# Shaping an antibody against an SCP2 domain

The target is an SCP2 domain-containing protein from the yeast Rhodotorula. Its binding site combines helices bearing exposed phenylalanine and methionine side chains with a positively charged strand and nearby loops.

Target sequence: MSIAVSEIPSTKLFDLIKEGLEGMSDKEKKDNIKKVNGIFEMNVKSGSNEATYTIDLKKEGKVYKGSAKPKADVTISLQDDVFQQLADGKINGQKAFMSGKLKVRGNIMLATKLDTVLKGAQKKANL

The binder is an antibody Fv, starting from: VH: EVQLQQSGTVLARPGTSVKMSCKASGYTFTNYVMHWVKQRPGQGLEWIGSILVQYGLTNYKQKFKGKAKLTAVTSASTAYMEVNSLTNEDSAVYYCTRGGEDNIADYWGQGTLVTVSA VL: DIQMTQTTSSLSASLGDRVTIGCRASQDIKDELNWYQQKPDGAVRLLIYYASRLHSGVPSRFSGSGSGTHFSLTISNLEQEDIGTYFCHQIFGSTRTFGSGTKLEIK

This is the structural model for those sequences.
């Protein structure tokens, strides 16, 4: 089932990440959890619309709509177009953070790797 | 304990450059941002720019682009700022400050006084 | 750039007083405002972050309030060590800006 919000087009990326993780073997999923070892809470905004999602690459290797349980290692707030630019490779996480396009609470260094997480999940979903 | 030790007072002539240092201790240097702040005598604080020290990636306030250059040597846990083409308006105390959680300036160096005079 | 205004540049108060220092932003910055203290010797420390959150090691007589465009820092039971200049600092924009500062003296 889609977890995207139509008013915020980039939230379809969470569907892709979810599909990518669900398509992984148990070994692949455990390897990704070991590599990333982080829970990202994502707040995506478009105008007056806002939606919250969690990417759990620490405990269960899953993506869901809503706030993190357990508590996120990093909370990232960003605009719809910035999230799409990260996924398209038009900007990397380090540049997005330094330019203020990522508003970050918690683990800053984890936030700067967001684009790498997105690319890994998208690649897996396209297989 | 987090400490930021800045280099000593600089007396400089107009048109020259100054490079000042900020040595960090008490934390993992590469996990944080370093901010630089200017304070002219009797005046307020002004953000110059920041460096994500692990990557050497910088962001500057527009008026300081080309004027200030931020670098870091991670093996020495030291950040640097170079200010070029010095004028009387560059006479100030310059602070380094750590970008901690949420990139908030949470610990400050003692400041480096730069005086520019003919 | 977002302008931060502290209309009171200097104030004097007595020991034990309650002091309030104001700060205004030129646009809505939500709660993304911090307060700093600069001692007479130049030492700077973080007091309050995100408008109202007390930084570790800061005495509880310091408190912050406000959101949007109007913010205040309150010092209850003023002590001699509270002498210094207080700056607000917005972290909402990509270019972070400080207020002009409010100098606090004990009369």
């Amino acid at each position: 089932m889609s977890i995207a919000v139509s008013e915020i087009p980039s939230t379809k990326l969470f569907d892709l990440i979810k599909e990518g993780l669900e398509g992984m073997s148990d070994k692949e999923k455990k390897d990704n959890i070991k590599k990333v070892n982080g829970i990202f809470e994502m707040n995506v905004k478009s105008g007056s619309n806002e939606a919250t999602y969690t990417i759990d690459l620490k405990k269960e290797g899953k993506v869901y709509k809503g706030s993190a349980k357990p508590k996120a290692d990093v909370t990232i707030s960003l605009q719809d177009d910035v999230f799409q630019q990260l996924a398209d490779g038009k900007i990397n996480g380090q540049k997005a953070f330094m330019s203020g396009k990522l508003k970050v609470r918690g683990n800053i260094m984890l936030a700067t790797k967001l684009d790498t997480v997105l690319k890994g999940a998208q690649k897996k979903a396209n297989l | 304990e987090v400490q930021l030790q800045q280099s000593g007072t600089v007396l400089a002539r107009p048109g020259t450059s100054v490079k000042m240092s900020c040595k960090a201790s008490g934390y993992t240097f590469t996990n944080y941002v370093m901010h630089w702040v200017k304070q002219r005598p009797g005046q307020g604080l002004e953000w110059i720019g920041s460096i994500l020290v692990q990557y050497g990636l910088t962001n500057y306030k527009q008026k300081f682009k080309g004027k200030a250059k931020l670098t870091a040597v991670t093996s020495a846990s030291t950040a640097y700022m170079e200010v070029n083409s010095l004028t009387n308006e560059d006479s100030a105390v310059y602070y380094c400050t750590r970008g901690g959680e949420d990139n908030i300036a949470d610990y400050w160096g003692q400041g480096t006084l730069v005086t520019v005079s003919a | 750039d977002i302008q931060m205004t502290q209309t009171t540049s200097s104030l004097s108060a007595s020991l034990g007083d309650r002091v309030t220092i104001g700060c205004r932003a030129s646009q809505d910055i939500k709660d993304e405002l911090n307060w700093y203290q600069q001692k007479p010797d130049g030492a700077v420390r973080l007091l309050i972050y995100y408008a109202s959150r007390l930084h570790s090691g800061v005495p509880s007589r310091f408190s912050g309030s406000g959101s949007g465009t109007h913010f205040s820092l309150t010092i209850s039971n003023l002590e001699q060590e509270d002498i210094g200049t207080y700056f607000c600092h917005q972290i909402f924009g990509s270019t972070r800006t400080f207020g002009s500062g409010t100098k606090l003296e004990i009369k």

Every structure and change in binding described here is computed, with no measurement to confirm it. Residues are numbered sequentially along each chain, not by an antibody numbering scheme.

## The heavy-chain loops

The first mutant carries heavy-chain E101Y, replacing a CDR-H3 glutamate that only grazes target G106. The predicted outcome is essentially no change, so the starting design remains the current lead. The tyrosine rests against target G106 and N107 and hydrogen-bonds to the D73 backbone, but these extra contacts bring no evident benefit.

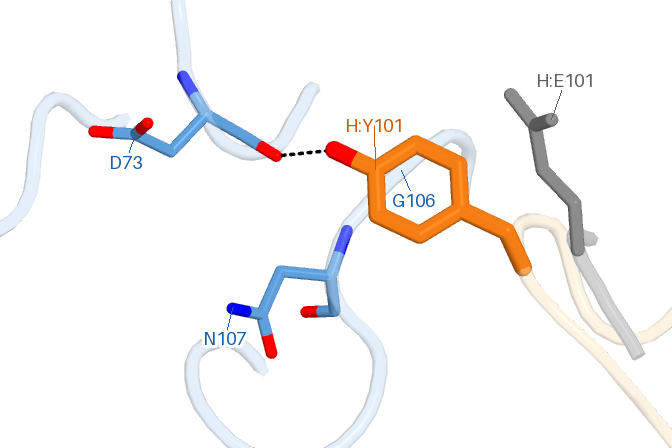
Heavy-chain E101Y, with the old side chain in gray, the new one in orange, and target D73, G106 and N107 in blue. These views use one predicted model apiece and draw its polar contacts as dashes; the text counts only contacts that most of the models share.

Heavy-chain L57F replaces a CDR-H2 leucine lying against target Q94, K95 and M98. Predicted affinity falls below that of the current lead, and the leucine stays. Phenylalanine keeps the K95 and M98 contacts but loses Q94, which may account for the decline.

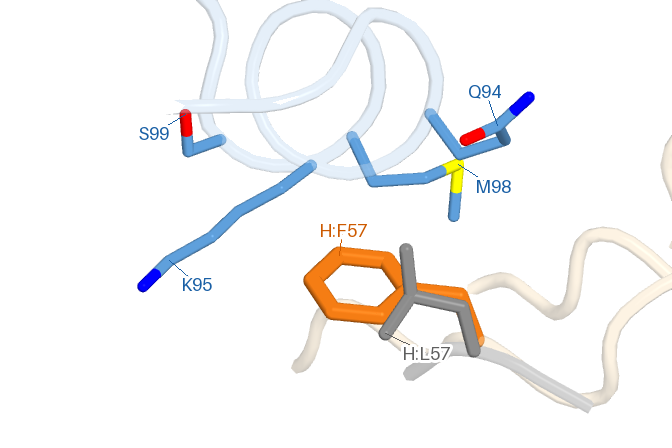
Heavy-chain L57F beside target Q94, K95, M98 and S99.

Next come heavy-chain L52V and N103L with light-chain G93Q. Heavy-chain L52 sits against target Q94, F97 and M98, heavy-chain N103 meets target F97, and the glycine brushes target K103. Binding is expected to deteriorate sharply, and the mutant is dropped. No reliable bound arrangement emerges, so there are no new contacts to explain the loss.

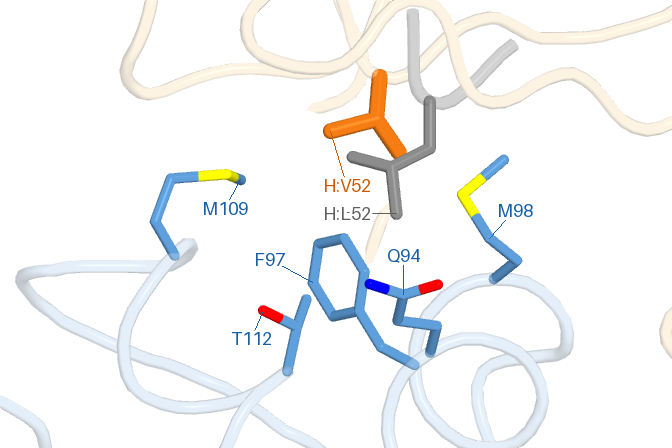
Heavy-chain L52V with target Q94, F97, M98 and M109.

Another mutant combines heavy-chain N31I and L52D with light-chain G93D. It changes the same leucine and glycine, plus an asparagine that just reaches target M109. This antibody is predicted to bind far less readily and is also discarded. Its placement on the target is again uncertain. Putting a charge beside hydrophobic F97 and M98 of the target is plausibly costly, though either accompanying replacement could contribute.

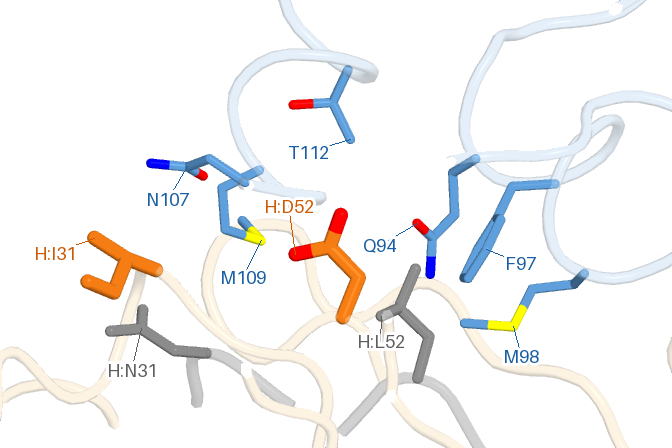
Heavy-chain L52D and N31I with target Q94, F97, M98 and M109.

## CDR-L3 and CDR-H3 along the target strand

Light-chain S94F replaces a CDR-L3 serine in faint contact with target S99. The modelled complex is more stable, and this mutant becomes the current lead. The ring settles against target G100, while heavy-chain N103 loses contact with target F97. Glycine leaves the backbone accessible, and a large side chain probably covers that surface better than serine does.

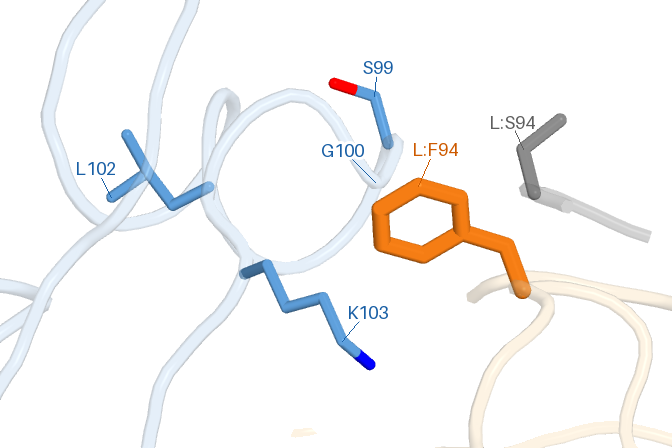
Light-chain S94F near target S99, G100, L102 and K103.

Heavy-chain G100R puts arginine in place of a glycine that skims target I108. The computed result is a decline in binding, so glycine is retained. Arginine makes no closer contact, and heavy-chain D102 loses a hydrogen bond to the target G106 backbone. The bulkier, less flexible residue may disturb the loop.

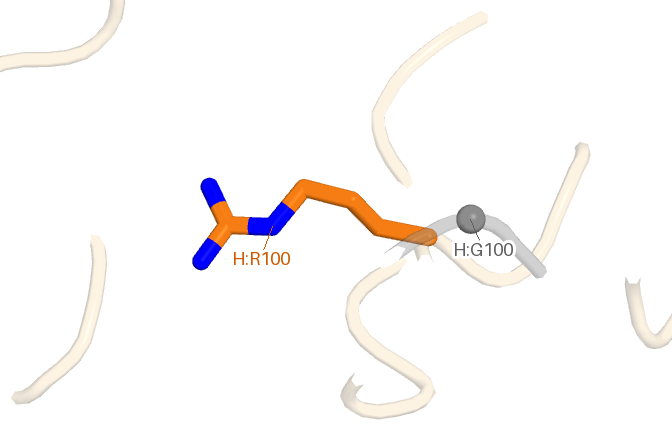
Heavy-chain G100R, with no target residue near enough to be drawn.

Heavy-chain D102S changes an aspartate that leans on target R105 and hydrogen-bonds to the G106 backbone through both its own backbone and its side chain. Predicted affinity stands far above that of the current lead, and the replacement is adopted. Serine preserves these contacts. Heavy-chain N103 regains target F97, although light-chain F94 slips off target G100. A small neutral hydroxyl probably supplies the hydrogen bond without the cost of stripping water from a carboxylate.

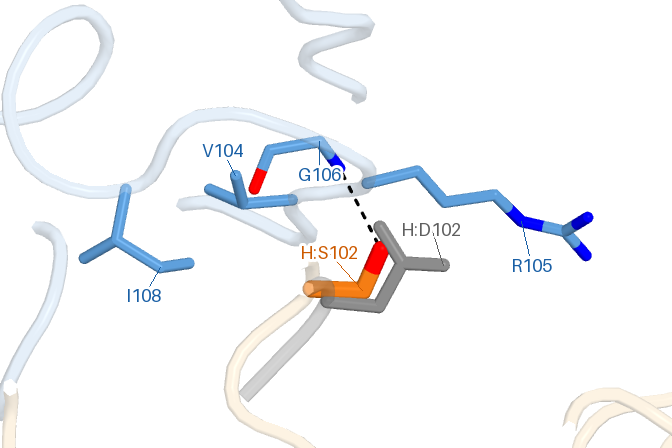
Heavy-chain D102S alongside target V104, R105, G106 and I108.

Heavy-chain S102Q then replaces that serine at its contact with target R105 and G106. Binding is predicted to deteriorate greatly, so serine stays. Glutamine loses the hydrogen bonds and the R105 contact, scarcely reaching G106, and contacts shift elsewhere in the interface. Being neutral and polar is apparently not enough: the side chain likely needs to be short too.

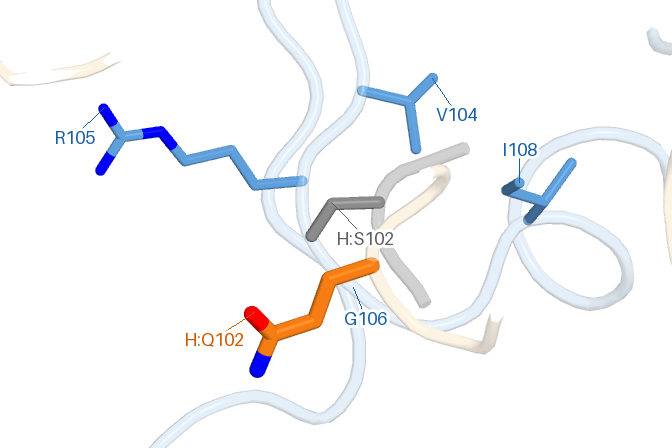
Heavy-chain S102Q alongside target V104, R105, G106 and I108.

## The charged rim and the aromatic contacts

Light-chain R53K exchanges an arginine that sits near two other positive residues, target K71 and R105. The antibody is expected to bind much as before, leaving the current lead unchanged. Lysine makes no persistent target contact, but it retains the positive charge, which may limit any relief from repulsion.

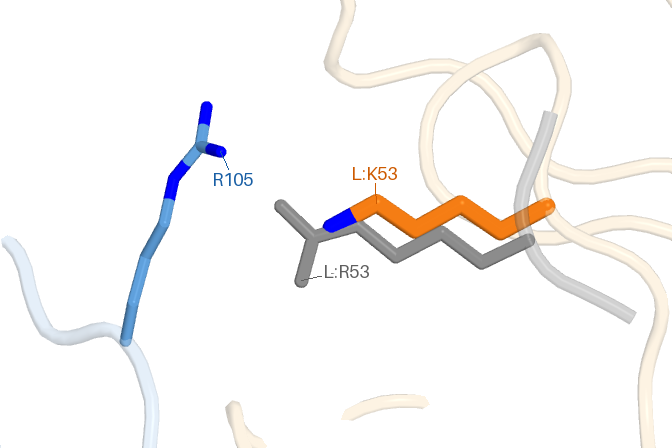
Light-chain R53K with target R105.

Heavy-chain Y55W and N103D arrive together with light-chain F94M. Beforehand, the tyrosine touches target Q94 and M109, the asparagine target F97 and I108, and the phenylalanine target S99. The modelled complex is about equally stable, and none of the replacements is kept. Both new heavy-chain residues retain their partners, and methionine meets target G100. Meanwhile, heavy-chain Q54 and N59 lose their packing against target M109 and M98, respectively. Each replacement may be tolerated, or gains and losses may cancel.

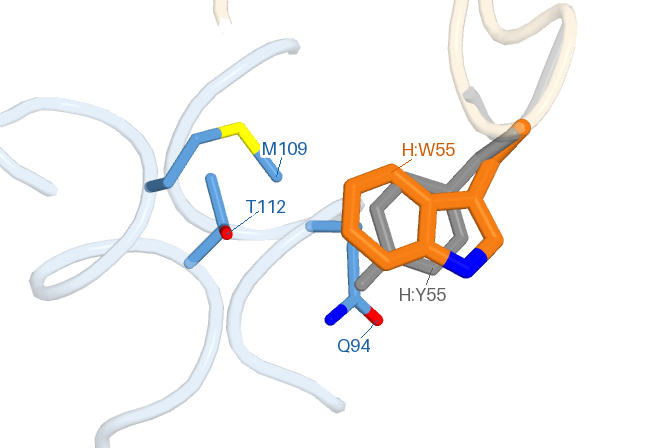
Heavy-chain Y55W beside target Q94, M109 and T112.

The next mutant combines light-chain D31N, F92Y and F94G. In that order, the old residues form a salt bridge with target R105, make a backbone hydrogen bond to target K103, and rest on target S99. The prediction is a large decline in binding, and the current lead stands. Asparagine reduces the salt bridge to a hydrogen bond, tyrosine keeps the backbone bond, and glycine has no lasting contact. Lost charge pairing and lost packing are both likely causes, but their shares cannot be separated.

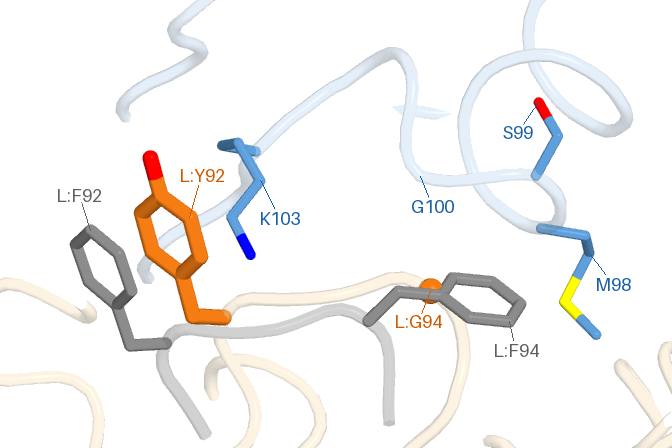
Light-chain F94G and F92Y with target M98, S99, G100 and K103.

Light-chain K30S, R53K and G93S change a lysine near target K45, the arginine near target K71 and R105, and the glycine brushing target K103. Computed affinity rises above that of the current lead, and all three replacements carry forward. None of the new residues holds a steady target contact. However, light-chain E32 now nestles against target K103, and light-chain F94 moves from target S99 to M98 and G100. Light-chain I91 loses its backbone bond to target K103, and heavy-chain N59 its packing against target M98.

Reduced repulsion or a subtle loop adjustment could explain the gain. Since light-chain R53K alone makes little difference, one or both serines probably matter, perhaps in concert with it.

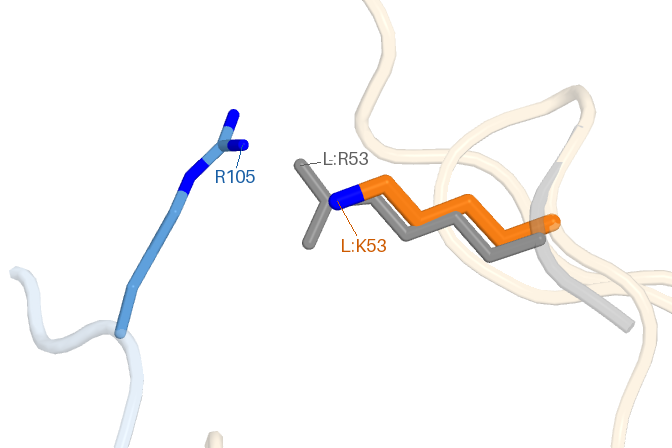
Light-chain R53K shown with target R105.

## The heavy chain over the target helices

Heavy-chain N31M, V33L and L52K replace an asparagine grazing target M109, a valine against target F97, and a leucine against target Q94 and M98. The mutant is predicted to bind less readily and is set aside. Methionine remains peripheral and the new leucine reaches both F97 and M98, but lysine keeps only M98. Heavy-chain Q54 also loses target M109. A charged residue may fit poorly on this hydrophobic patch, though that effect is not isolated.

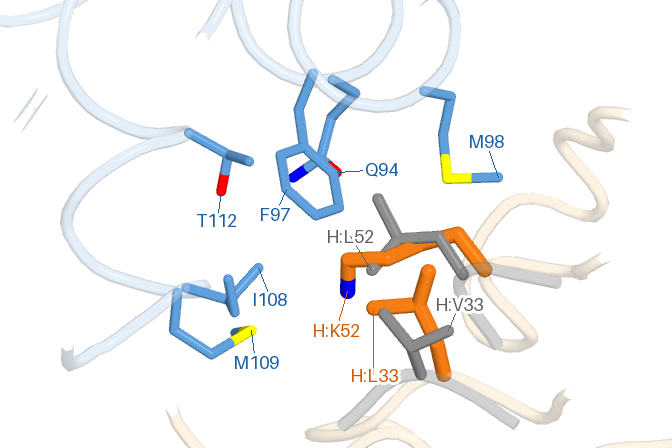
Heavy-chain L52K and V33L with target Q94, F97, M98 and M109.

Heavy-chain L57Y replaces a leucine that now contacts target Q94 and K95. The complex is computed to be about as stable, so leucine remains. Tyrosine keeps both contacts, adds target M98 and hydrogen-bonds to target N92, while heavy-chain Q54 loses target M109. The hydroxyl and retained Q94 contact may explain why this ring is tolerated where phenylalanine, in an earlier background, is not.

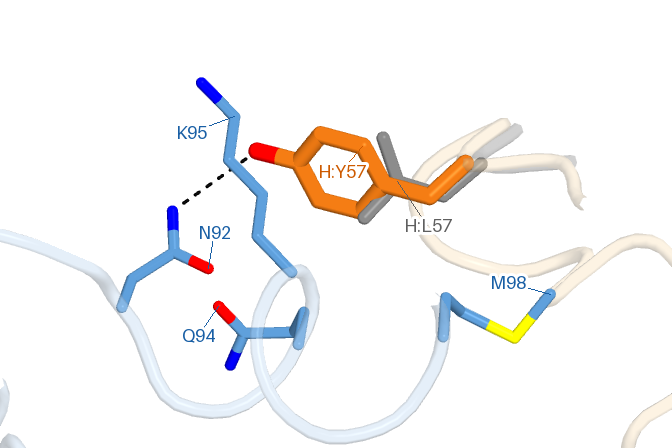
Heavy-chain L57Y beside target N92, Q94, K95 and M98.

## What this surface wants from a binder

The best design overall carries heavy-chain D102S with light-chain K30S, R53K, G93S and S94F. It has a confidently modelled interface and is predicted to bind far better than the starting antibody.

Final sequence: VH: EVQLQQSGTVLARPGTSVKMSCKASGYTFTNYVMHWVKQRPGQGLEWIGSILVQYGLTNYKQKFKGKAKLTAVTSASTAYMEVNSLTNEDSAVYYCTRGGESNIADYWGQGTLVTVSA VL: DIQMTQTTSSLSASLGDRVTIGCRASQDISDELNWYQQKPDGAVRLLIYYASKLHSGVPSRFSGSGSGTHFSLTISNLEQEDIGTYFCHQIFSFTRTFGSGTKLEIK

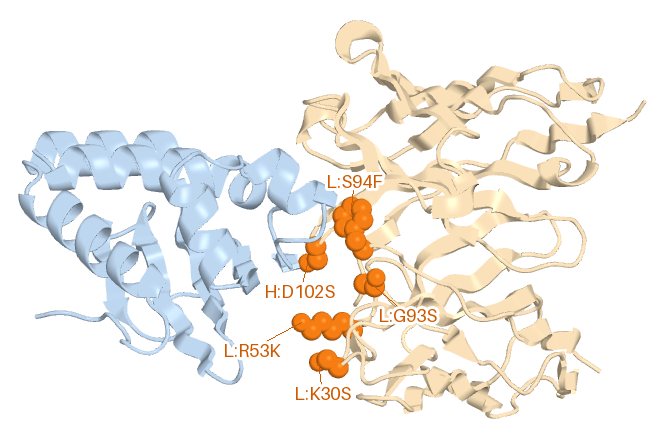
The final complex, with the target in pale blue, the binder in pale orange, and side chains that differ from the start as orange spheres.

The predictions most clearly favor a short, neutral hydrogen-bonding residue at heavy-chain 102, facing target G106, with serine well ahead of aspartate or glutamine. They also favor a sizeable hydrophobic side chain at light-chain 94, near target M98 to G100, and glycine over arginine at heavy-chain 100.

Along the strand, the favored designs keep acidic light-chain D31 and E32 paired with target R105 and K103, and removing positive charge at light-chain 30 may help. Over the helices, they keep hydrophobic heavy-chain V33, L52, Y55 and L57 around target Q94, F97, M98 and M109. Phenylalanine at heavy-chain 57 is disfavored, and every mutant that replaces heavy-chain L52 fares worse, although always alongside other replacements. Bulk that merely adds contacts offers no dependable gain in predicted binding.